Substitutions in a minibinder against an archaeal Tox-PL-2 domain-containing protein

Target, an archaeal Tox-PL-2 domain-containing protein: MKPDCYKCDYKRDIPGNANIACHHPAFKDIHNNPMAEIMGIFASVGRVSPIQIHTDGIKVVGNAHGIKNGWFNHPLSFDPTWLDACNGFKGLKVIKK

Starting minibinder, 89 residues: PSLSDYRRLERILRRISQKIAKKYGVSDREMKRAERRAMKIFKKLSFKQQRNVLAMLLFSLAGIPFSWNEVTKKTYTIEKLEEMLRKVQ

The two are predicted to dock like this:
Amino acid sequence: MKPDCYKCDYKRDIPGNANIACHHPAFKDIHNNPMAEIMGIFASVGRVSPIQIHTDGIKVVGNAHGIKNGWFNHPLSFDPTWLDACNGFKGLKVIKK
Amino acid sequence: PSLSDYRRLERILRRISQKIAKKYGVSDREMKRAERRAMKIFKKLSFKQQRNVLAMLLFSLAGIPFSWNEVTKKTYTIEKLEEMLRKVQ
């Protein structure tokens, strides 16, 4: 199942960055967490991989190639192209095929 | 935790920063700027949070996937973190 994160209600734009963030409620404490801020600082100067952060309440599968190359640092900063699956999409359009 | 324990954890953060700079070819000046920003935040964390974020950084540097919930529930000793640091080469 490959929902389009560009059309997800939890999408948040990152100013000046083509990557987006995911603000699904399951990640609420991560986005405001100083540990995640440290992870983000190092990700911005080096691709510390993998940075896909998993948590209870949602299942997100990132493409291994995208994770390895630092293109899928979900939920903090990622290119939706590298999403393989998500069970937390909220929107009117794409859920399955 | 002793003052020495906190200094050991800060040293691990600096070593992680050095390994990132080497692995991704980040200039010393740019890496030191990022390290200083990270260190300011790191010093305000609890002893447990300091160990947790170091574990997350080491897993990421080693390419090992991790769960936020699993890491934050675990207790990582300083000795374990130093061992993990040595293995990331």
């Amino acid at each position: 199942m490959k929902p389009d994160c560009y059309k997800c209600d939890y999408k948040r734009d990152i100013p000046g960055n083509a990557n987006i963030a995911c603000h699904h409620p399951a990640f609420k404490d991560i986005h405001n967490n100083p540990m995640a801020e440290i992870m983000g600082i190092f990700a911005s100067v080096g691709r510390v991989s993998p940075i896909q952060i998993h948590t209870d309440g949602i299942k997100v599968v990132g493409n291994a190639h995208g994770i390895k190359n630092g293109w899928f640092n979900h939920p903090l900063s990622f290119d939706p192209t590298w999403l393989d699956a998500c069970n937390g999409f909220k929107g009117l359009k794409v859920i399955k095929k | 935790p002793s003052l020495s324990d906190y200094r050991r954890l800060e040293r691990i953060l600096r070593r992680i920063s050095q390994k990132i700079a080497k692995k991704y070819g980040v200039s010393d000046r740019e890496m030191k700027r990022a390290e200083r920003r990270a260190m300011k935040i790191f010093k305000k964390l609890s002893f447990k949070q300091q160990r947790n974020v170091l574990a997350m950084l080491l897993f990421s540097l080693a390419g090992i996937p991790f769960s936020w919930n699993e890491v934050t529930k675990k207790t990582y000793t300083i000795e374990k973190l130093e061992e993990m640091l040595r293995k990331v080469q």

The site comprises a largely hydrophobic target helix, bearing Pro34, Met35, Ile38, Met39, Ile41, Phe42 and Val45, and the following loop, from Gly46 to Asp56. The starting binder lays three helices around the target helix, and a fourth reaches the far end of the loop. All structures, and every gain, loss or absence of change, are computed rather than measured.

Each mutant is built on and compared with the reference, the best design up to that point. Below, target residues are labelled as such, and all others belong to the binder.

1. Phenylalanine 42 to methionine alters a residue in helix 2 that rests against target Ile38. Predicted binding stays about level, and the reference is kept. Met42 makes the same contact, suggesting that a flexible hydrophobic chain can stand in for the ring, although helix 1 gives up some packing.

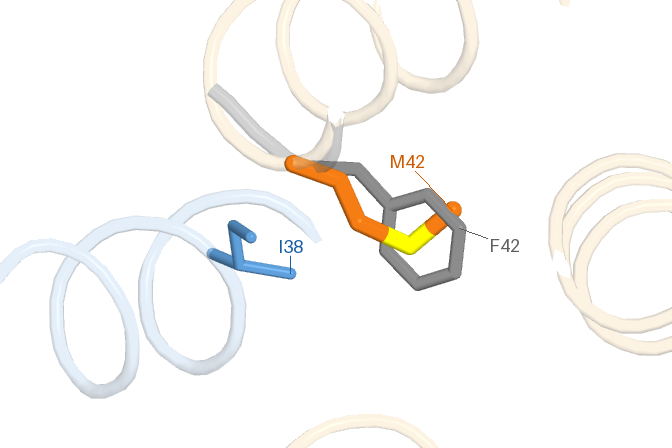
Phenylalanine 42 to methionine beside target Ile38, with the old side chain in gray, the new one in orange and the target in blue. Here and below, any dashes link polar atoms that lie close in one sampled model; the text follows the consensus of the predictions, so the two can differ.

2. Glycine 63 to alanine adds a methyl group to a loop residue that grazes target Ser49. Introduced into the reference, it produces no appreciable change in computed binding and is not adopted. Ala63 has no lasting contact with the target, so this position probably contributes little.

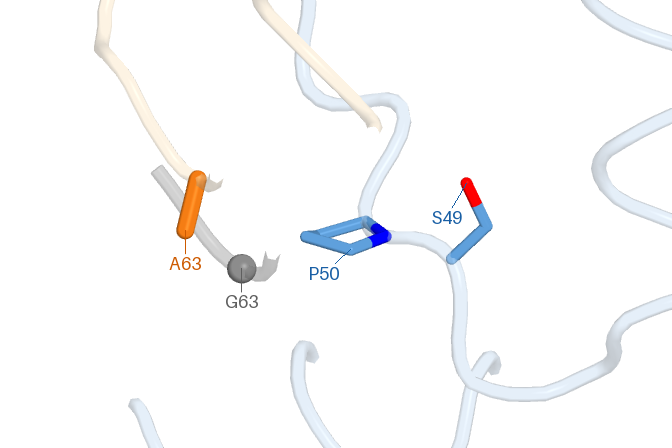
Glycine 63 to alanine, with target Ser49 and Pro50.

3. Isoleucine 20 to leucine is paired with leucine 45 to phenylalanine. Ile20, in helix 1, lies against target Phe42 and Val48, and Leu45, in a loop, against target Pro34. The modelled complex appears less stable than the reference, and both are discarded. Leu20 keeps the same partners, while Phe45 extends to target Met35 and Ile38. However, Ile41 leaves target Pro34, and Asn69 loses its hydrogen bond to the target Asp56 backbone. The larger ring may unsettle its neighbors, but neither substitution is tested alone.

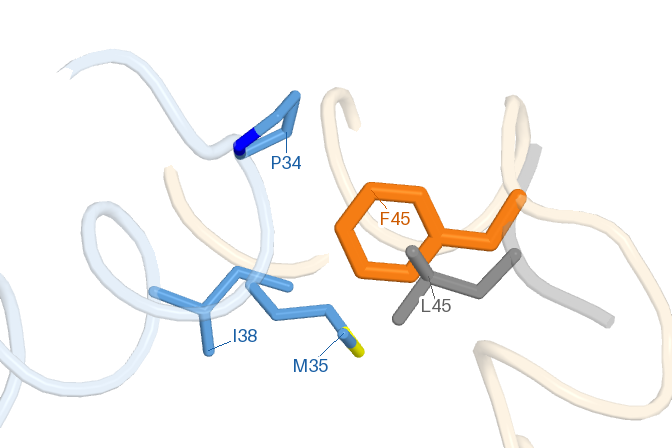
Leucine 45 to phenylalanine, with target Pro34, Met35 and Ile38.

4. Isoleucine 20 to valine and glycine 63 to leucine shorten the side chain on target Phe42 and Val48 and enlarge the residue near target Ser49. The predicted association seems to hold, and the reference stands. Val20 only brushes target Phe42, while Leu63 reaches target Pro50. Either these effects cancel or neither contact matters much.

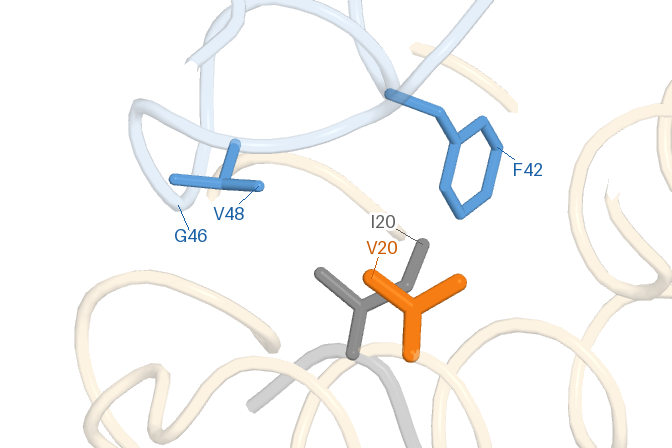
Isoleucine 20 to valine, with target Phe42, Gly46 and Val48.

5. Isoleucine 20 to glycine removes the side chain on target Phe42 and Val48, and alanine 38 to arginine lengthens a helix 2 residue touching target Ile41 and Phe42. The mutant is expected to gain affinity and becomes the reference. Gly20 forms a backbone hydrogen bond to target Arg47, and Arg38 keeps both partners, plausibly through the hydrocarbon part of its chain. Ile16 now meets target Phe42, and Lys23 pairs backbone to backbone with target Val45. Helix 1 may be settling into a better fit, though the credit cannot be divided between the substitutions.

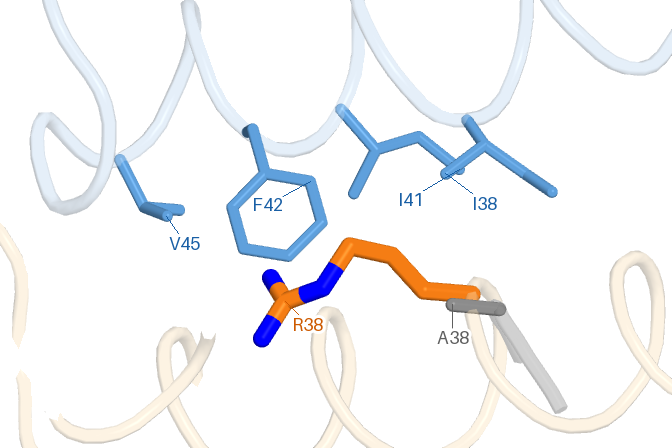
Alanine 38 to arginine, with target Ile38, Ile41, Phe42 and Val45.

6. Alanine 21 to arginine accompanies phenylalanine 66 to lysine. Ala21, in helix 1, skims target Val45, Gly46 and Arg47. The loop residue Phe66 lies against target Met39 and Ile53 and shares a backbone hydrogen bond with target His54. The calculation suggests much poorer binding, and the mutant is rejected. Neither new residue holds a steady contact. Lysine is probably a poor replacement for a ring on a hydrophobic patch, and Arg21 may also be repelled by target Arg47.

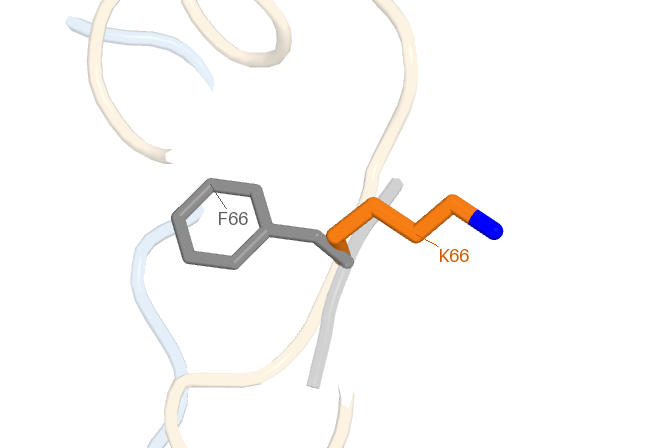
Phenylalanine 66 to lysine, with the old binder laid onto the new pose and no target residue close enough to be drawn.

7. Glycine 20 to tyrosine is combined with isoleucine 41 to valine. Gly20 hydrogen-bonds to target Arg47, and Ile41, in helix 2, touches target Pro34, Glu37 and Ile38. Predicted binding drops, so the reference is retained. Val41 keeps those partners. Tyr20 meets target Phe42 and Ser49 but loses the hydrogen bond, and Lys23 parts from target Val45. The bulky ring may displace helix 1, although the shorter valine could also contribute.

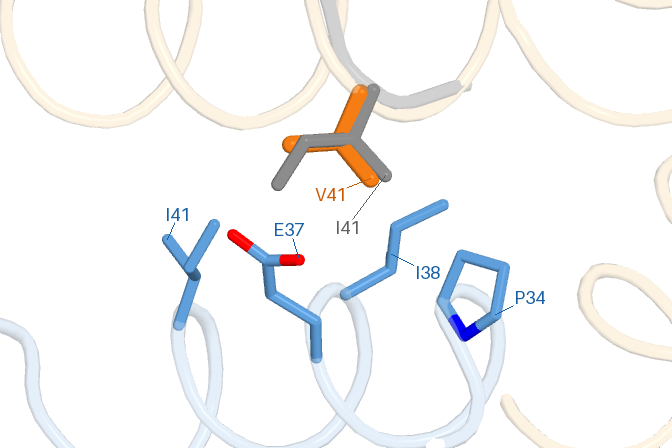
Isoleucine 41 to valine, with target Pro34, Glu37, Ile38 and Ile41.

8. Leucine 45 to arginine and valine 53 to glutamate replace two residues facing the target helix. Leu45 covers target Pro34 and Met35, and Val53, in helix 3, touches target Met35, Ile38 and Met39. Together they produce a large predicted loss in binding and are dropped. No reliable bound arrangement emerges. A likely cause is the cost of burying charges against a nonpolar surface.

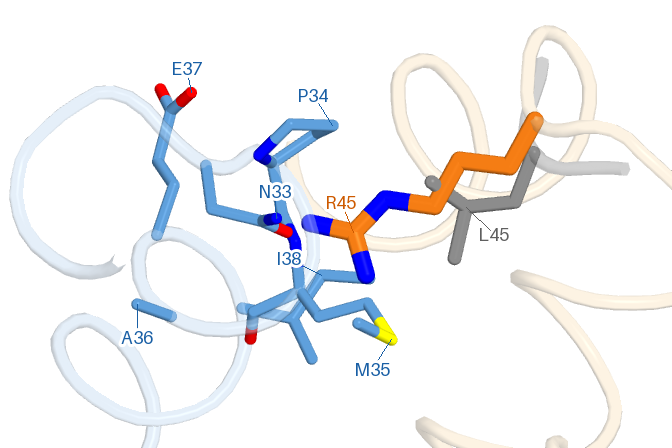
Leucine 45 to arginine near target Pro34, Met35 and Ile38, with the mutant laid onto the earlier design's pose.

9. Asparagine 69 to aspartate changes a helix 4 residue that hydrogen-bonds to target Thr55 and the target Asp56 backbone. The modelled complex appears more stable, and this mutant becomes the reference. Asp69 keeps the backbone bond but loses the one to target Thr55 and sits near the like charge of target Asp56. A carboxylate can be a strong hydrogen-bond acceptor, and elsewhere Lys23 gains a bond to the target Ala43 backbone, but the contacts do not clearly explain the gain.

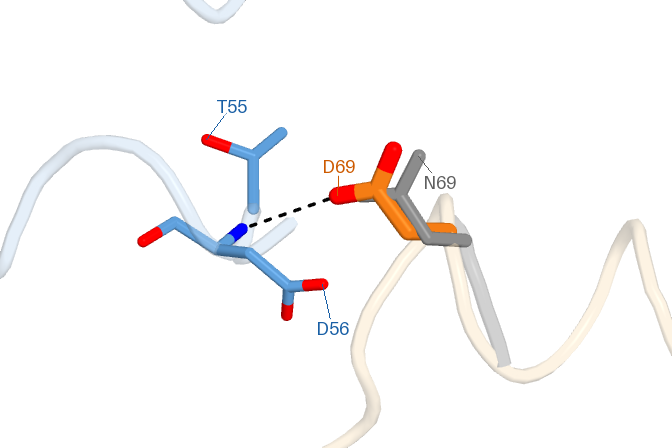
Asparagine 69 to aspartate, with target Thr55 and Asp56.

10. Methionine 31 to proline and isoleucine 64 to glutamate both fall in loops. Met31 lies against target Gly46 and Arg47, whereas Ile64 has no stable partner. The predicted association seems to improve, and both enter the reference. Pro31 rests on target Val45, and Glu64 just reaches target Ile51. Ser17 gains a hydrogen bond to target Arg47, and Tyr24 packs against target Arg47 and Val48. Proline may stiffen its loop favorably, and glutamate may suit an exposed position, but their effects are not separated.

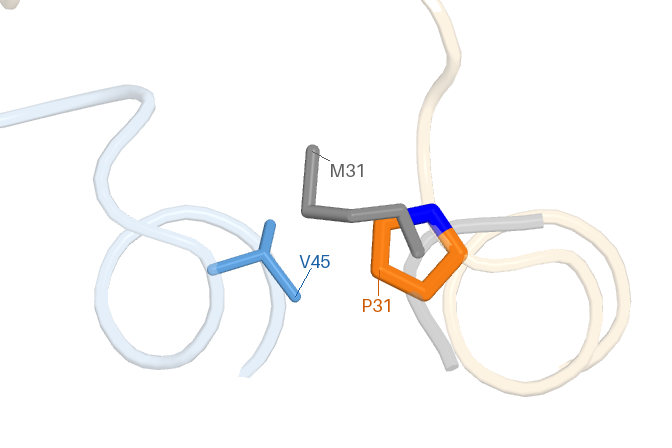
Methionine 31 to proline beside target Val45, with the old binder laid onto the new pose.

11. Leucine 57 to phenylalanine and serine 60 to leucine enlarge two residues in helix 3. Leu57 contacts target Met39 and Phe42, and Ser60 contacts target Val48 and Ile51. The mutant is expected to lose much affinity and is set aside. Phe57 adds target Val48, while Leu60 keeps only target Ile51. Ile16 and Ser17 lose their packing on target Phe42, suggesting that the extra bulk crowds helix 1 away.

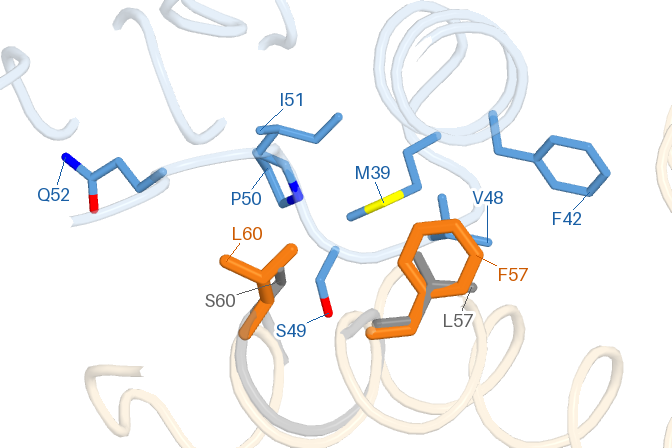
Leucine 57 to phenylalanine and serine 60 to leucine, with target Met39, Phe42, Val48 and Ile51, and the old binder laid onto the new pose.

12. Tyrosine 24 to glutamine replaces the helix 1 ring lying against target Arg47 and Val48. The calculation points to far weaker binding, and Tyr24 stays. Gln24 touches only target Gly46, and Ser60 loses target Val48 and Ile51. This single substitution suggests that the broad aromatic face holds the target loop in a way that a slender polar chain cannot.

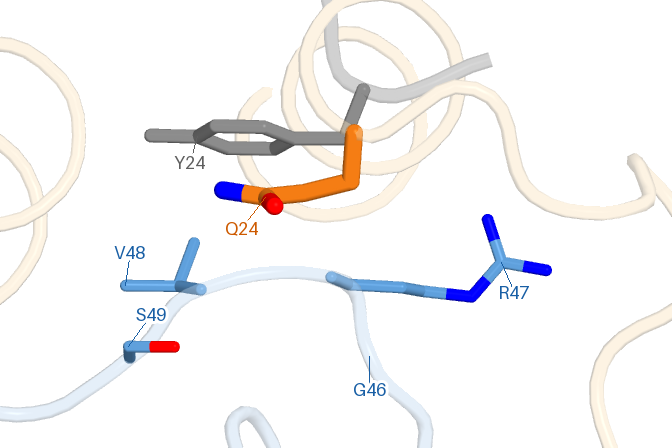
Tyrosine 24 to glutamine, with target Gly46, Arg47, Val48 and Ser49.

13. Alanine 21 to glutamate is paired with tryptophan 68 to serine. Ala21 grazes target Arg47. Trp68, in helix 4, spans target Ile30, Asn33, Met35 and Ile53 and pairs its backbone with target His54. Predicted binding falls sharply, and neither is kept. The complex has no dependable modelled structure. Serine cannot fill the space left by the indole, a plausible cause, though Glu21 may share responsibility.

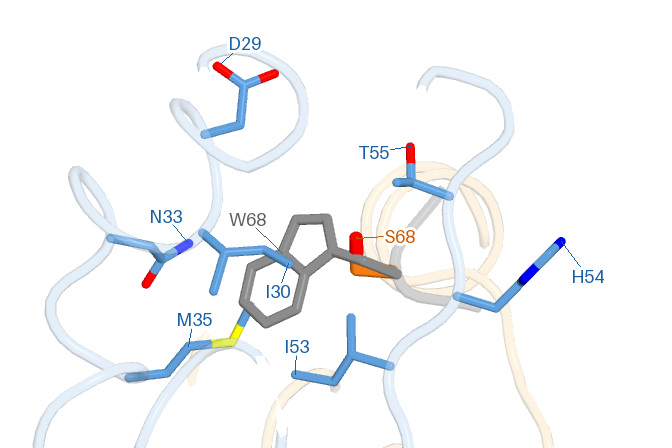
Tryptophan 68 to serine, with target Ile30, Asn33, Met35, Ile53 and His54.

14. Glutamate 30 to leucine and aspartate 69 to tyrosine remove two acidic groups. Glu30, in a loop, lies against target Arg47, while Asp69 touches target Thr55 and bonds to the target Asp56 backbone. The pair produces a large loss in computed binding and is rejected. The binder shifts, leaving Leu30 without a steady partner and Tyr69 only brushing target Asp29. Ser17 also loses its hydrogen bonds to target Arg47. Polar contacts at one or both edges may help fix the binder's orientation.

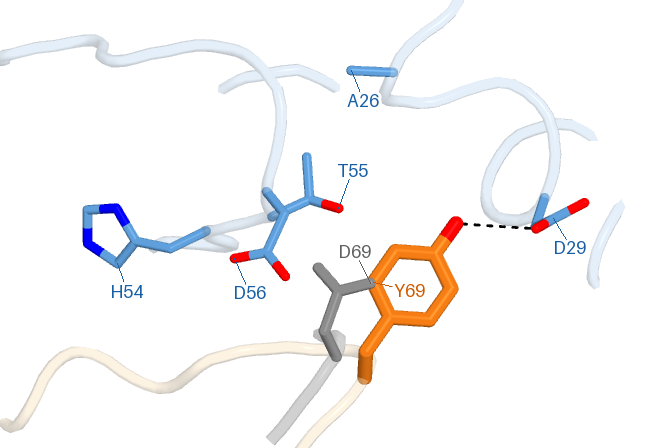
Aspartate 69 to tyrosine, with target Asp29, His54, Thr55 and Asp56.

15. Phenylalanine 59 to leucine, in helix 3, accompanies threonine 72 to methionine, in helix 4. The original residues only skim target Ile51 and Met35, respectively. The modelled complex appears much less stable, and the reference is unchanged. Leu59 loses its light contact, while Met72 packs against target Met35. These small differences do not account for so large an effect.

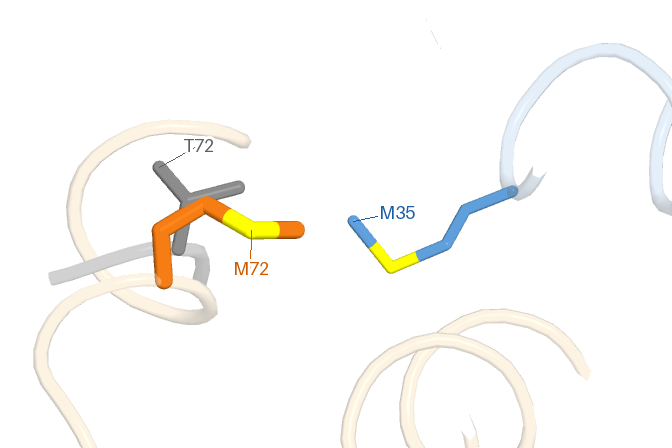
Threonine 72 to methionine, with target Met35.

16. Serine 17 to alanine and alanine 21 to lysine both lie in helix 1. Ser17 touches target Phe42 and hydrogen-bonds to target Arg47, which Ala21 grazes. The predicted association deteriorates markedly, and the mutant is discarded. Ala17 keeps only the packing, and Lys21 lies against target Arg47. That arginine gains a salt bridge with Glu30 but loses Tyr24 and its hydrogen bonds to Ser17 and the Ser27 and Asp28 backbones. The missing hydroxyl, the longer side chain at 21, or both probably disrupt this network.

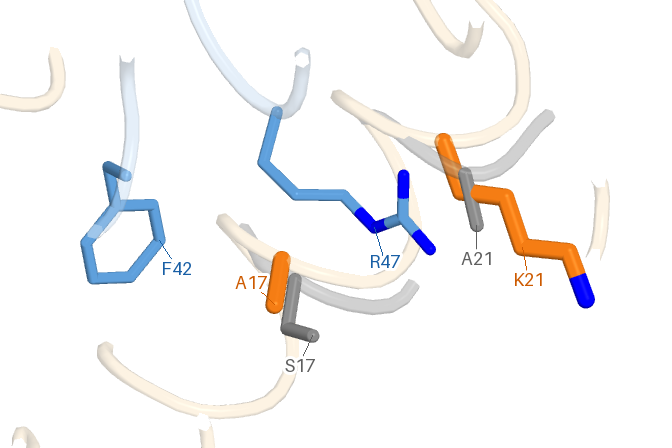
Serine 17 to alanine and alanine 21 to lysine, with target Phe42 and Arg47.

The best design is mutant 10, which carries Gly20, Pro31, Arg38, Glu64 and Asp69. Its interface is modelled with confidence, and it is predicted to bind far better than the starting design.

Final sequence: PSLSDYRRLERILRRISQKGAKKYGVSDREPKRAERRRMKIFKKLSFKQQRNVLAMLLFSLAGEPFSWDEVTKKTYTIEKLEEMLRKVQ

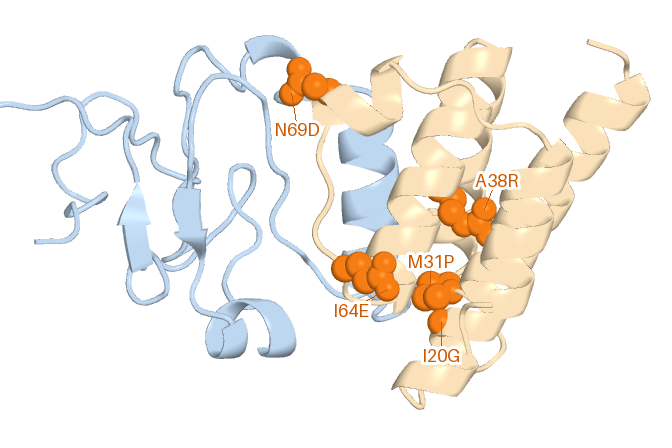
The whole final complex, with the target in pale blue, the binder in pale orange and side chains that differ from the start as orange spheres.

The predictions favor a binder that covers the target helix with closely fitted nonpolar side chains: Ile41, Leu45, Val53, Met56 and Leu57 along target Pro34 to Met39, and Leu13 and Ile16 on target Phe42. Position 42 accepts phenylalanine or methionine, and position 63 is permissive. Aromatic rings appear to secure the target loop, with Tyr24 on target Arg47 and Val48, and Phe66 and Trp68 around target Ile53, their backbones bonded to target His54.

At the edges, the models favor Ser17 and the Ser27 and Asp28 backbones as hydrogen-bond partners for target Arg47, and aspartate at 69 beside the target Asp56 backbone. Small residues at 20, 21 and 60 accompany the best fit, as do Pro31, Arg38 and Glu64. The predictions disfavor charges at 45, 53 and 66, long charged chains at 21, added bulk at 57 and 60, and removal of the rings at 24 and 68. Most of these preferences come from paired substitutions, and only those at 24, 42, 63 and 69 are supported by a substitution made alone.